A glutamate on a loop of peptide deformylase from Acidobacteriota offered a binder both a negative charge and a backbone open to hydrogen bonding. This enzyme, the target here, removes the formyl group from newly made proteins.

Target sequence: MAVRTVITWGDPRLKVNSADVGEWTPELEQLVEDLFETALAEEGLGIAAPQVGINLNLAVVDLSCGEDPARKTVLINPEIVLTEGSQTGPEGCLSVPGIHEVLERPRKVRVKNRRRDGSWEELEGEDLLARAYCHEIDHLRGRLFVEYFGPVKRQLIQRKYQKNRR

Starting minibinder, 85 residues: RAEEYAGLPAEEQIRRMDRVTAAYLRRFPRGRSRPYVEFGYHRLRRMLQQGQDAARRAGLFIALVESALETGRDADPDAFLPILR

Predicted starting complex, target first:
């Protein structure tokens, strides 16, 4: 198990549409373990494989910060199949350090998700969990949350981000 | 208030967070801020146990959750922005 280096805004690997996971291998299981360790070490609620430079449709979410194994979720080839409602709330990203902004997301989502054995399941998330699923799935499509803002606000965010990097 | 709580020793911050979070979850079983309270609690508690710099955010967390308990009105999810960074 290892904490992996998180790549940040500007790295072209964050902008790649990731490839589907095929056969489940011990290397993928190790990557999942490393992703959970990395999210925990970086104080995040989740992380996607592209954020550690691996362009696979794989991400992890754990709102319990390691306290409840039942809340550890592995997203494998996930697809949002239903959205309901709307919410506005804070969002940040380990790949955009020092930036937190209020963003609109669906209030509830249903996610078609692959299990390790290749079978499919449906996951549901509301509120912060819905936000987390949307956020991580965006990474798998090469999308950062800052891309949702208009040009004026995005420019302000970019200047703040550049200032935070010294 | 948040400044007062931020000045508490880490062990006392943890004890107070444990108490107010448990009370919050009982009081607001369907509250929209429940996931923010749960995540904030887990993250801040872990940071404090590890000696990381979380005192200001813990103070703000305790103040927000106590206010919801005192007023009987759930906190606004947006109020958690400074805690979630």
């Amino acid at each position: 198990m290892a904490v992996r280096t998180v790549i940040t805004w500007g790295d072209p690997r964050l902008k790649v549409n990731s490839a589907d996971v095929g056969e489940w291998t011990p290397e993928l299981e190790q990557l999942v373990e490393d992703l959970f360790e990395t999210a925990l070490a970086e104080e995040g609620l989740g992380i996607a494989a592209p954020q550690v430079g691996i362009n696979l449709n794989l991400a992890v979410v754990d709102l319990s910060c390691g306290e409840d194994p039942a809340r550890k979720t592995v997203l494998i080839n996930p697809e949002i199949v239903l959205t309901e409602g709307s919410q506005t709330g804070p969002e940040g990203c380990l790949s955009v350090p020092g930036i937190h902004e209020v963003l609109e997301r669906p209030r509830k989502v249903r996610v078609k998700n692959r299990r390790r054995d290749g079978s499919w399941e449906e996951l549901e998330g509301e509120d912060l969990l819905a936000r987390a699923y949307c956020h991580e799935i965006d990474h798998l499509r090469g999308r950062l949350f800052v891309e949702y803002f208009g040009p004026v606000k995005r420019q302000l965010i970019q200047r703040k981000y550049q200032k935070n990097r010294r | 208030r948040a400044e007062e709580y931020a000045g508490l020793p880490a062990e006392e911050q943890i004890r107070r967070m444990d108490r107010v979070t448990a009370a919050y979850l009982r009081r607001f079983p369907r509250g929209r801020s429940r996931p923010y309270v749960e995540f904030g609690y887990h993250r801040l508690r872990r940071m404090l146990q590890q000696g990381q710099d979380a005192a200001r955010r813990a103070g703000l967390f305790i103040a927000l959750v106590e206010s919801a308990l005192e007023t009987g009105r759930d906190a606004d999810p947006d109020a958690f922005l400074p805690i979630l960074r």

All structures and binding outcomes described here were computed, and none was measured. Every mutation was made in the binder, and each variant was built on the running best and compared with it.

## Trial 1

Tyr36→Leu replaced a ring in the binder's third helix that lay against target Pro90 and Leu128. The binder was predicted to hold the target less firmly. The variant could not be placed reliably, so a need for the broad aromatic side chain was only an inference.

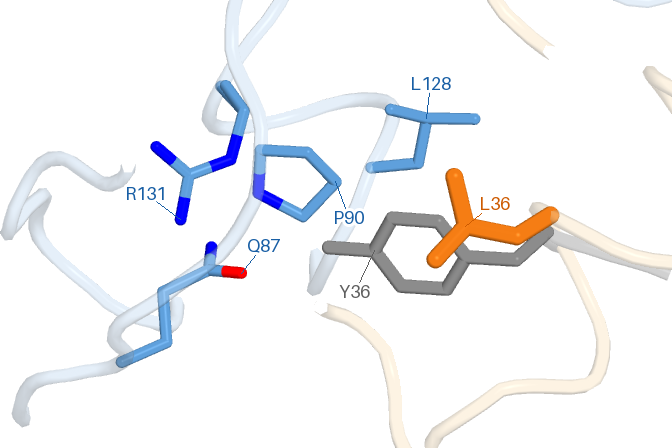
Tyr36→Leu, with the old side chain gray, the new one orange, and target Gln87, Pro90, Leu128 and Arg131 blue. Throughout, dashed lines are the polar contacts of just the one model drawn; a bond that most other predictions lack is treated as absent in the text.

## Trial 2

Tyr36→Val was combined with Phe39→Asn, which replaced a ring contacting target Gly44, Leu45, Leu63, Cys65 and Leu128. The computed result was a probable large loss in affinity. No dependable binding geometry emerged. Removing both rings plausibly left nonpolar surface uncovered, although neither mutation could be blamed individually.

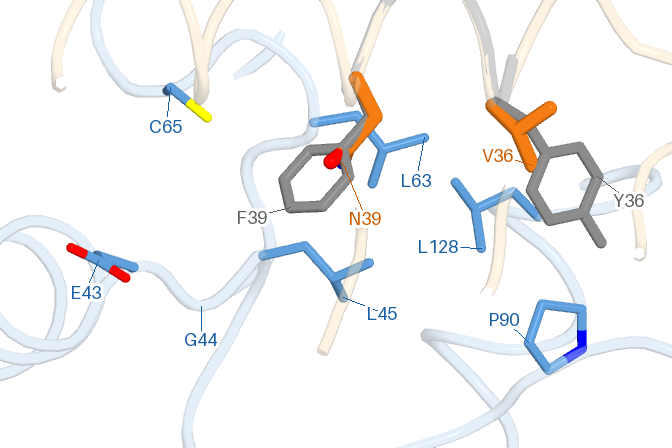
Tyr36→Val and Phe39→Asn, laid onto the earlier design's pose, with target Leu45, Leu63, Pro90 and Leu128.

## Trial 3

Arg57→Ala shortened a fourth-helix residue that only grazed the target's loop glutamate, Glu43. Predicted affinity stayed about where it was, and the starting design remained the running best. Alanine made no persistent target contact, suggesting that the arginine had contributed little.

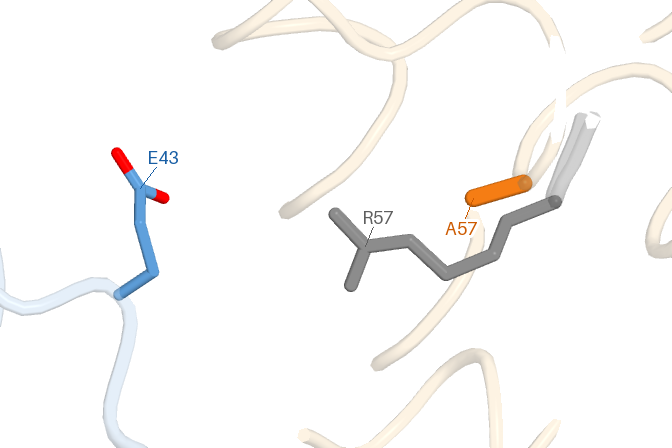
Arg57→Ala beside target Glu43.

## Trial 4

Arg43→Phe replaced a third-helix arginine that hydrogen-bonded to the backbone of target Glu43 and rested against that residue and Cys65. The modelled binder held the target less firmly. Its placement was uncertain, but a rigid, bulky ring may have fitted poorly against these loops.

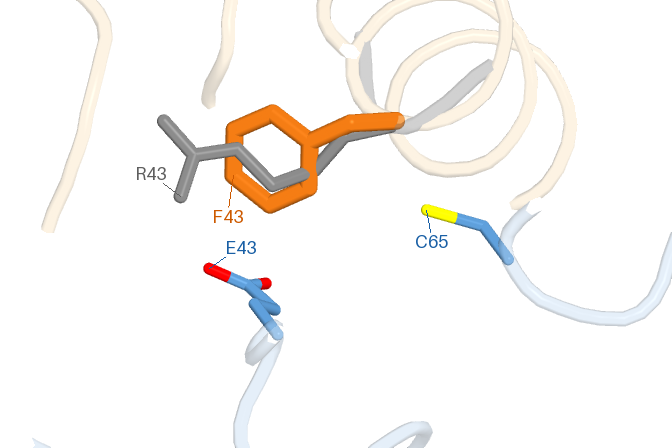
Arg43→Phe with target Glu43 and Cys65.

## Trial 5

Gln52→Lys changed a binder loop residue that had only brushed target Glu43. The prediction pointed to a gain in affinity, and the variant became the running best. Lysine formed a salt bridge with Glu43 and a hydrogen bond to the backbone of target Ala41. Its long, positively charged side chain apparently suited this acidic spot.

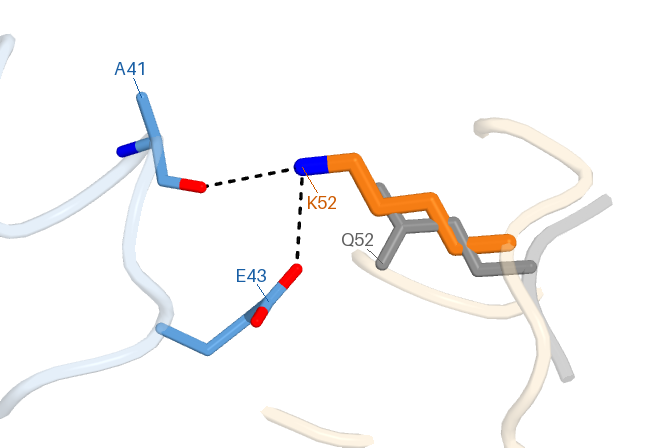
Gln52→Lys with target Ala41 and Glu43.

## Trial 6

Lys52→Asn exchanged the lysine linked to target Ala41 and Glu43 for a short, neutral amide. Predicted affinity fell, and lysine was retained. Asparagine scarcely reached Glu43, and a new hydrogen bond from binder Arg46 to the backbone of target Leu40 seemingly failed to compensate.

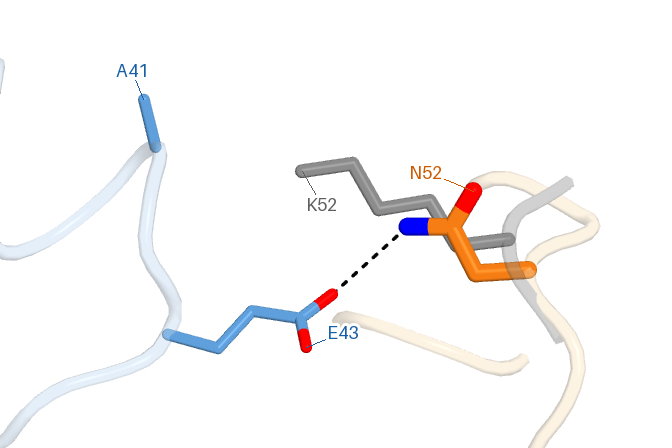
Lys52→Asn with target Ala41 and Glu43.

## Trial 7

Glu38→Asp shortened the third-helix residue salt-bridged to target Arg71, while Arg43→His replaced the arginine bonded to the backbone of target Glu43. The binder was predicted to hold the target far less firmly. No reliable complex resulted. Aspartate may have fallen short of Arg71, or the histidine ring may have fitted badly; the effects could not be separated.

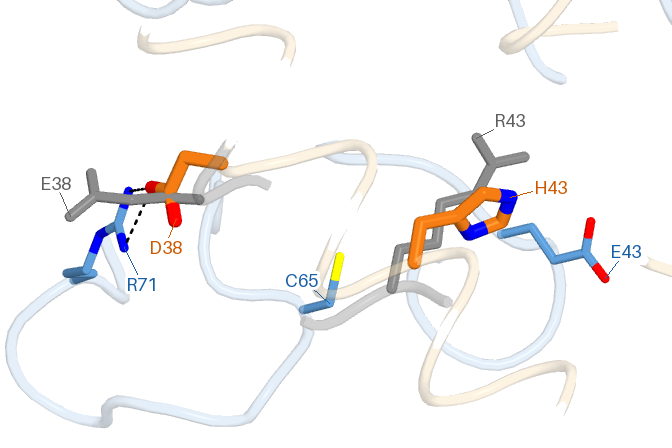
Glu38→Asp and Arg43→His with target Glu43, Cys65 and Arg71.

## Trial 8

Arg43→Leu put an aliphatic side chain in place of the same hydrogen-bonding arginine. The calculation suggested no real difference in affinity, and arginine stayed. Leucine still leaned on target Glu43, whose salt bridge passed from binder Lys52 to Arg57. Binder Tyr36 gained a hydrogen bond to target Arg131, while binder Arg32 lost a salt bridge to target Asp127. These exchanges may have balanced out.

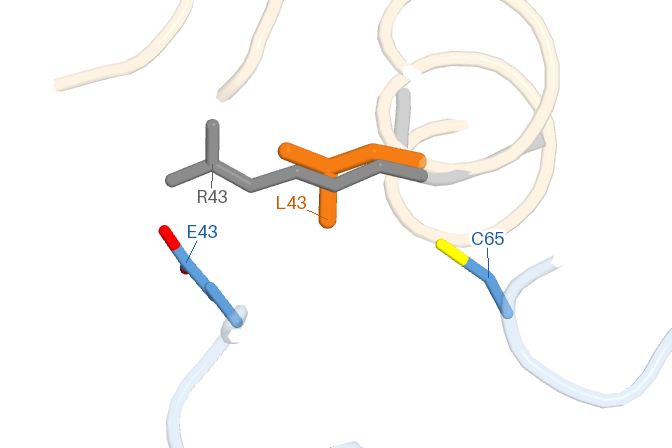
Arg43→Leu with target Glu43 and Cys65.

## Trial 9

Arg43→Gly removed that side chain from beside target Glu43 altogether. Predicted affinity was essentially unchanged, and the mutation was not kept. Glycine only skimmed target Cys65, and binder Arg57 again took over the salt bridge from Lys52. Arg43 thus appeared dispensable, so the earlier phenylalanine had more likely introduced a poor fit than removed an essential bond.

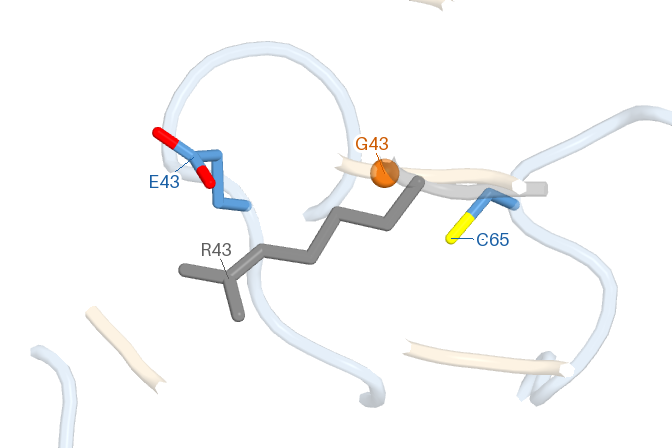
Arg43→Gly with target Glu43 and Cys65.

## Trial 10

Phe39→Ile replaced the third-helix ring seated among target Gly44, Leu45, Leu63, Cys65 and Leu128. The modelled binder held the target far less firmly. It had no well-defined placement. Hydrophobicity alone seemed insufficient, perhaps because the shorter, branched isoleucine could not cover the same surface.

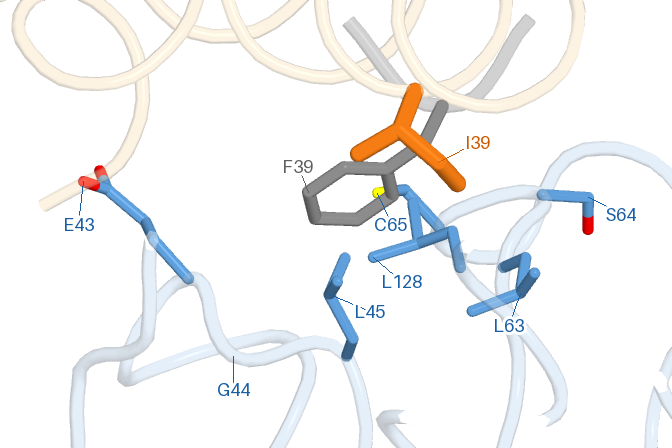
Phe39→Ile among target Gly44, Leu45, Leu63, Cys65 and Leu128.

## Trial 11

Leu81→Tyr enlarged a fifth-helix residue lying against target Pro90 and His100. A gain in affinity was predicted, making this variant the running best. Tyrosine contacted target Pro90 and Val102. Aromatic rings often stack well on proline, which may explain the preference.

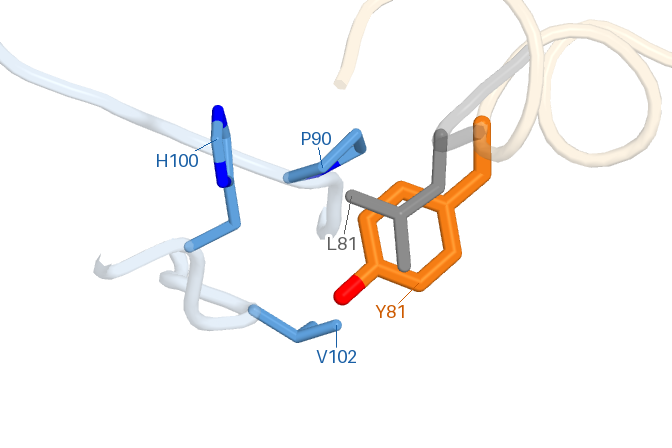
Leu81→Tyr with target Pro90, His100 and Val102.

## Trial 12

Asp78→Arg reversed the charge of a fifth-helix residue in marginal contact with target Thr88. Computed affinity stayed about level, and aspartate was retained. Arginine found no steady partner. Binder Tyr81 traded target Val102 for contact with Gly89 and a hydrogen bond to the Thr88 backbone, apparently an even exchange.

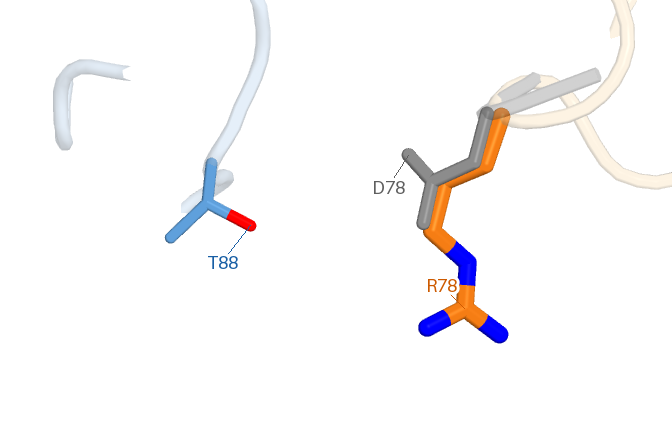
Asp78→Arg beside target Thr88.

## Trial 13

Arg32→Ser shortened a binder loop residue that formed a salt bridge with target Asp127 and lay against target Arg107 despite their like charges. The binder was predicted to hold the target less firmly. Serine hardly reached either residue, so the lost salt bridge and packing probably outweighed any relief from repulsion.

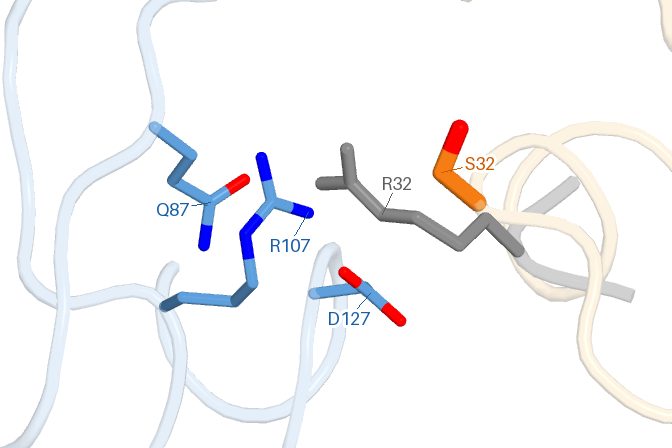
Arg32→Ser with target Gln87, Arg107 and Asp127.

## Trial 14

Pro35→Gly removed a third-helix proline that rested on target Leu128. The calculation indicated a probable gain in affinity, and the variant became the running best. Glycine itself only grazed target Leu63 and Leu128. However, binder Tyr36 gained contact with target Pro90 and a hydrogen bond to Arg131, while binder Tyr81 left target Val102 and bonded to the His100 backbone. Extra room or flexibility may have let both tyrosines settle.

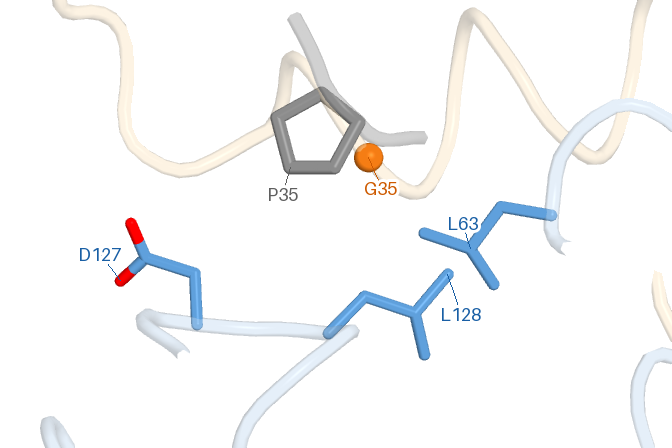
Pro35→Gly with target Leu63, Asp127 and Leu128.

## Trial 15

Phe39→Met substituted a flexible chain for the ring then touching target Gly44, Leu45, Leu63 and Cys65. Predicted affinity fell sharply. Methionine reached target Leu45 and Leu128 but lost the other contacts, again suggesting that this patch required a broad, flat side chain.

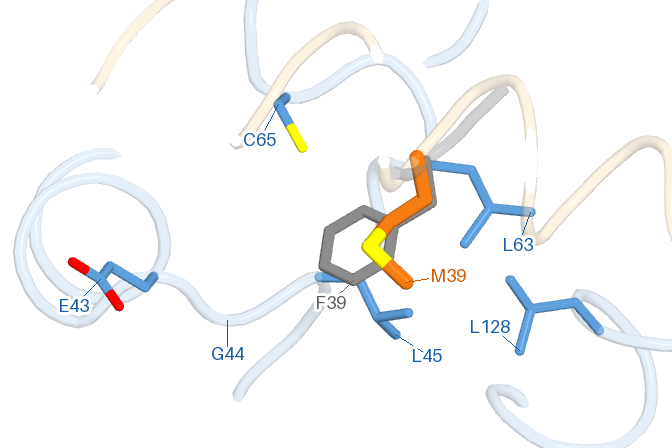
Phe39→Met among target Gly44, Leu45, Leu63, Cys65 and Leu128.

## Trial 16

Asp78→Gly removed a side chain that lightly touched target Thr88, Gly89, Pro90 and Val102. The modelled binder held the target about as firmly, and the running best was unchanged. Glycine kept only a faint contact with Pro90, implying that the aspartate had mattered little.

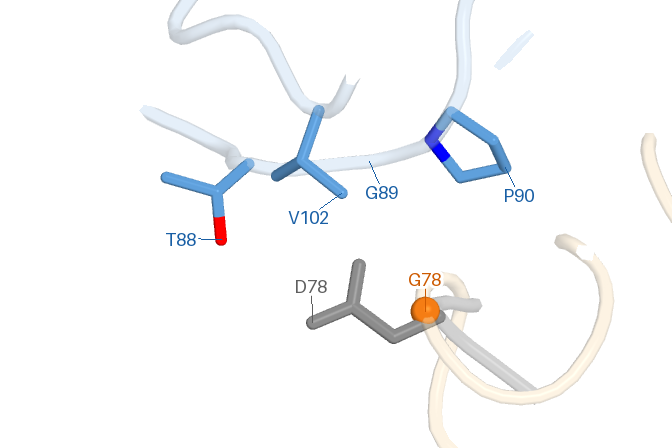
Asp78→Gly with target Thr88, Gly89, Pro90 and Val102.

## Trial 17

Asp78→Arg, at that lightly engaged position, was paired with Arg85→Gln at the binder's C-terminus, which lay against target His100. The pair gave a predicted gain in affinity and was carried forward. Arg78 now rested on target Thr88 and Val102, Gln85 kept the His100 contact, and binder Tyr36 gained a hydrogen bond to the target's Pro90 backbone. The added packing may have helped, but Asp78→Arg alone had been neutral before Pro35→Gly, so neither mutation could be credited separately.

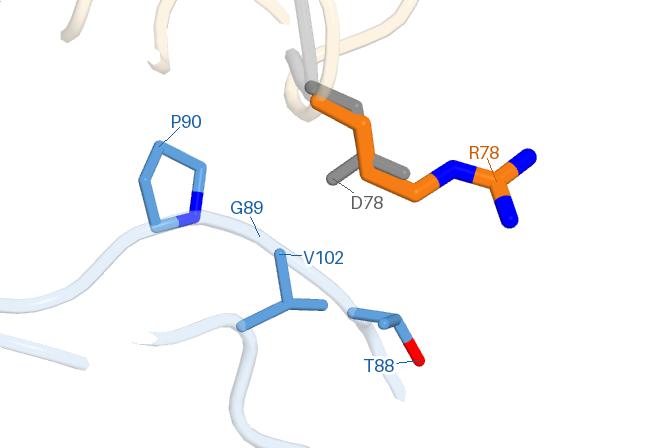
Asp78→Arg with target Thr88, Gly89, Pro90 and Val102.

## Trial 18

Arg32→Pro replaced the loop arginine, which still lay against target Arg107 but no longer bridged to Asp127. Predicted affinity stayed about where it was, and arginine was kept. Proline only brushed Asp127. Unlike the earlier serine, it had no salt bridge to forfeit, which may explain the difference.

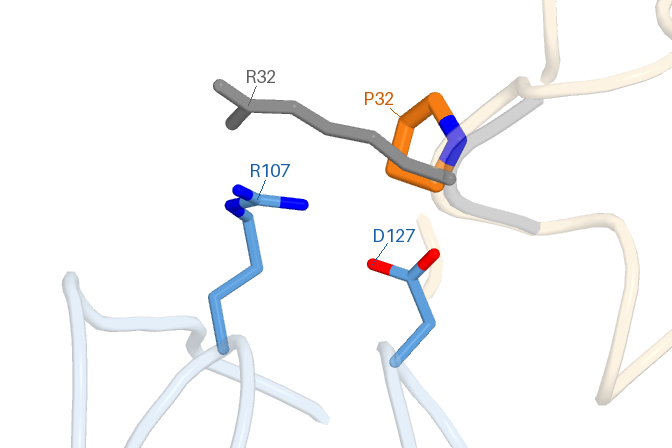
Arg32→Pro with target Arg107 and Asp127.

## The final design

The overall best, from trial 17, carried Pro35→Gly, Gln52→Lys, Asp78→Arg, Leu81→Tyr and Arg85→Gln, and ranked far above the start in predicted binding.

Final sequence: RAEEYAGLPAEEQIRRMDRVTAAYLRRFPRGRSRGYVEFGYHRLRRMLQQGKDAARRAGLFIALVESALETGRDADPRAFYPILQ

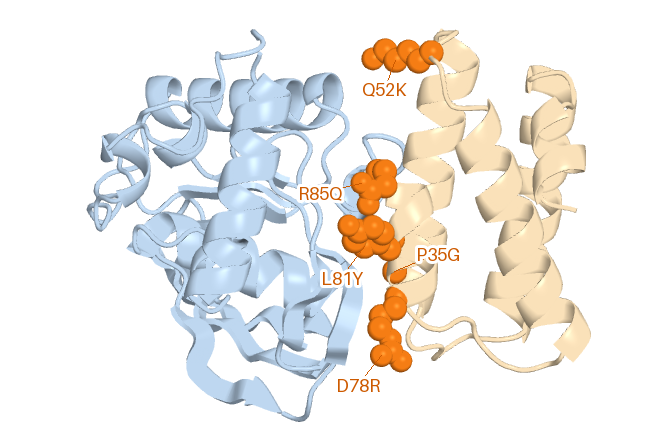
The whole final complex, with the target pale blue, the binder pale orange, and side chains that differ from the start as orange spheres.

The predictions favored an interface built around two aromatic residues in the binder's third helix. Phe39 covered target Gly44, Leu45, Cys65 and Leu128, while Tyr36 combined packing on target Pro90 and Leu128 with hydrogen bonding. They also favored glycine at binder position 35, lysine at 52 facing target Glu43, and tyrosine at 81 against target Pro90 and His100. Binder Arg78 and Gln85 were favored as a pair. Binder Glu38 kept its salt bridge to target Arg71, although it was never varied alone.

The changes to avoid, on these predictions, were non-aromatic replacements at binder positions 36 and especially 39, a neutral amide at 52, a bulky ring at 43, and serine at 32 where arginine reached target Asp127. Leucine or glycine at binder position 43, alanine at 57, glycine at 78 and proline at 32 were tolerated in the designs where they were tried.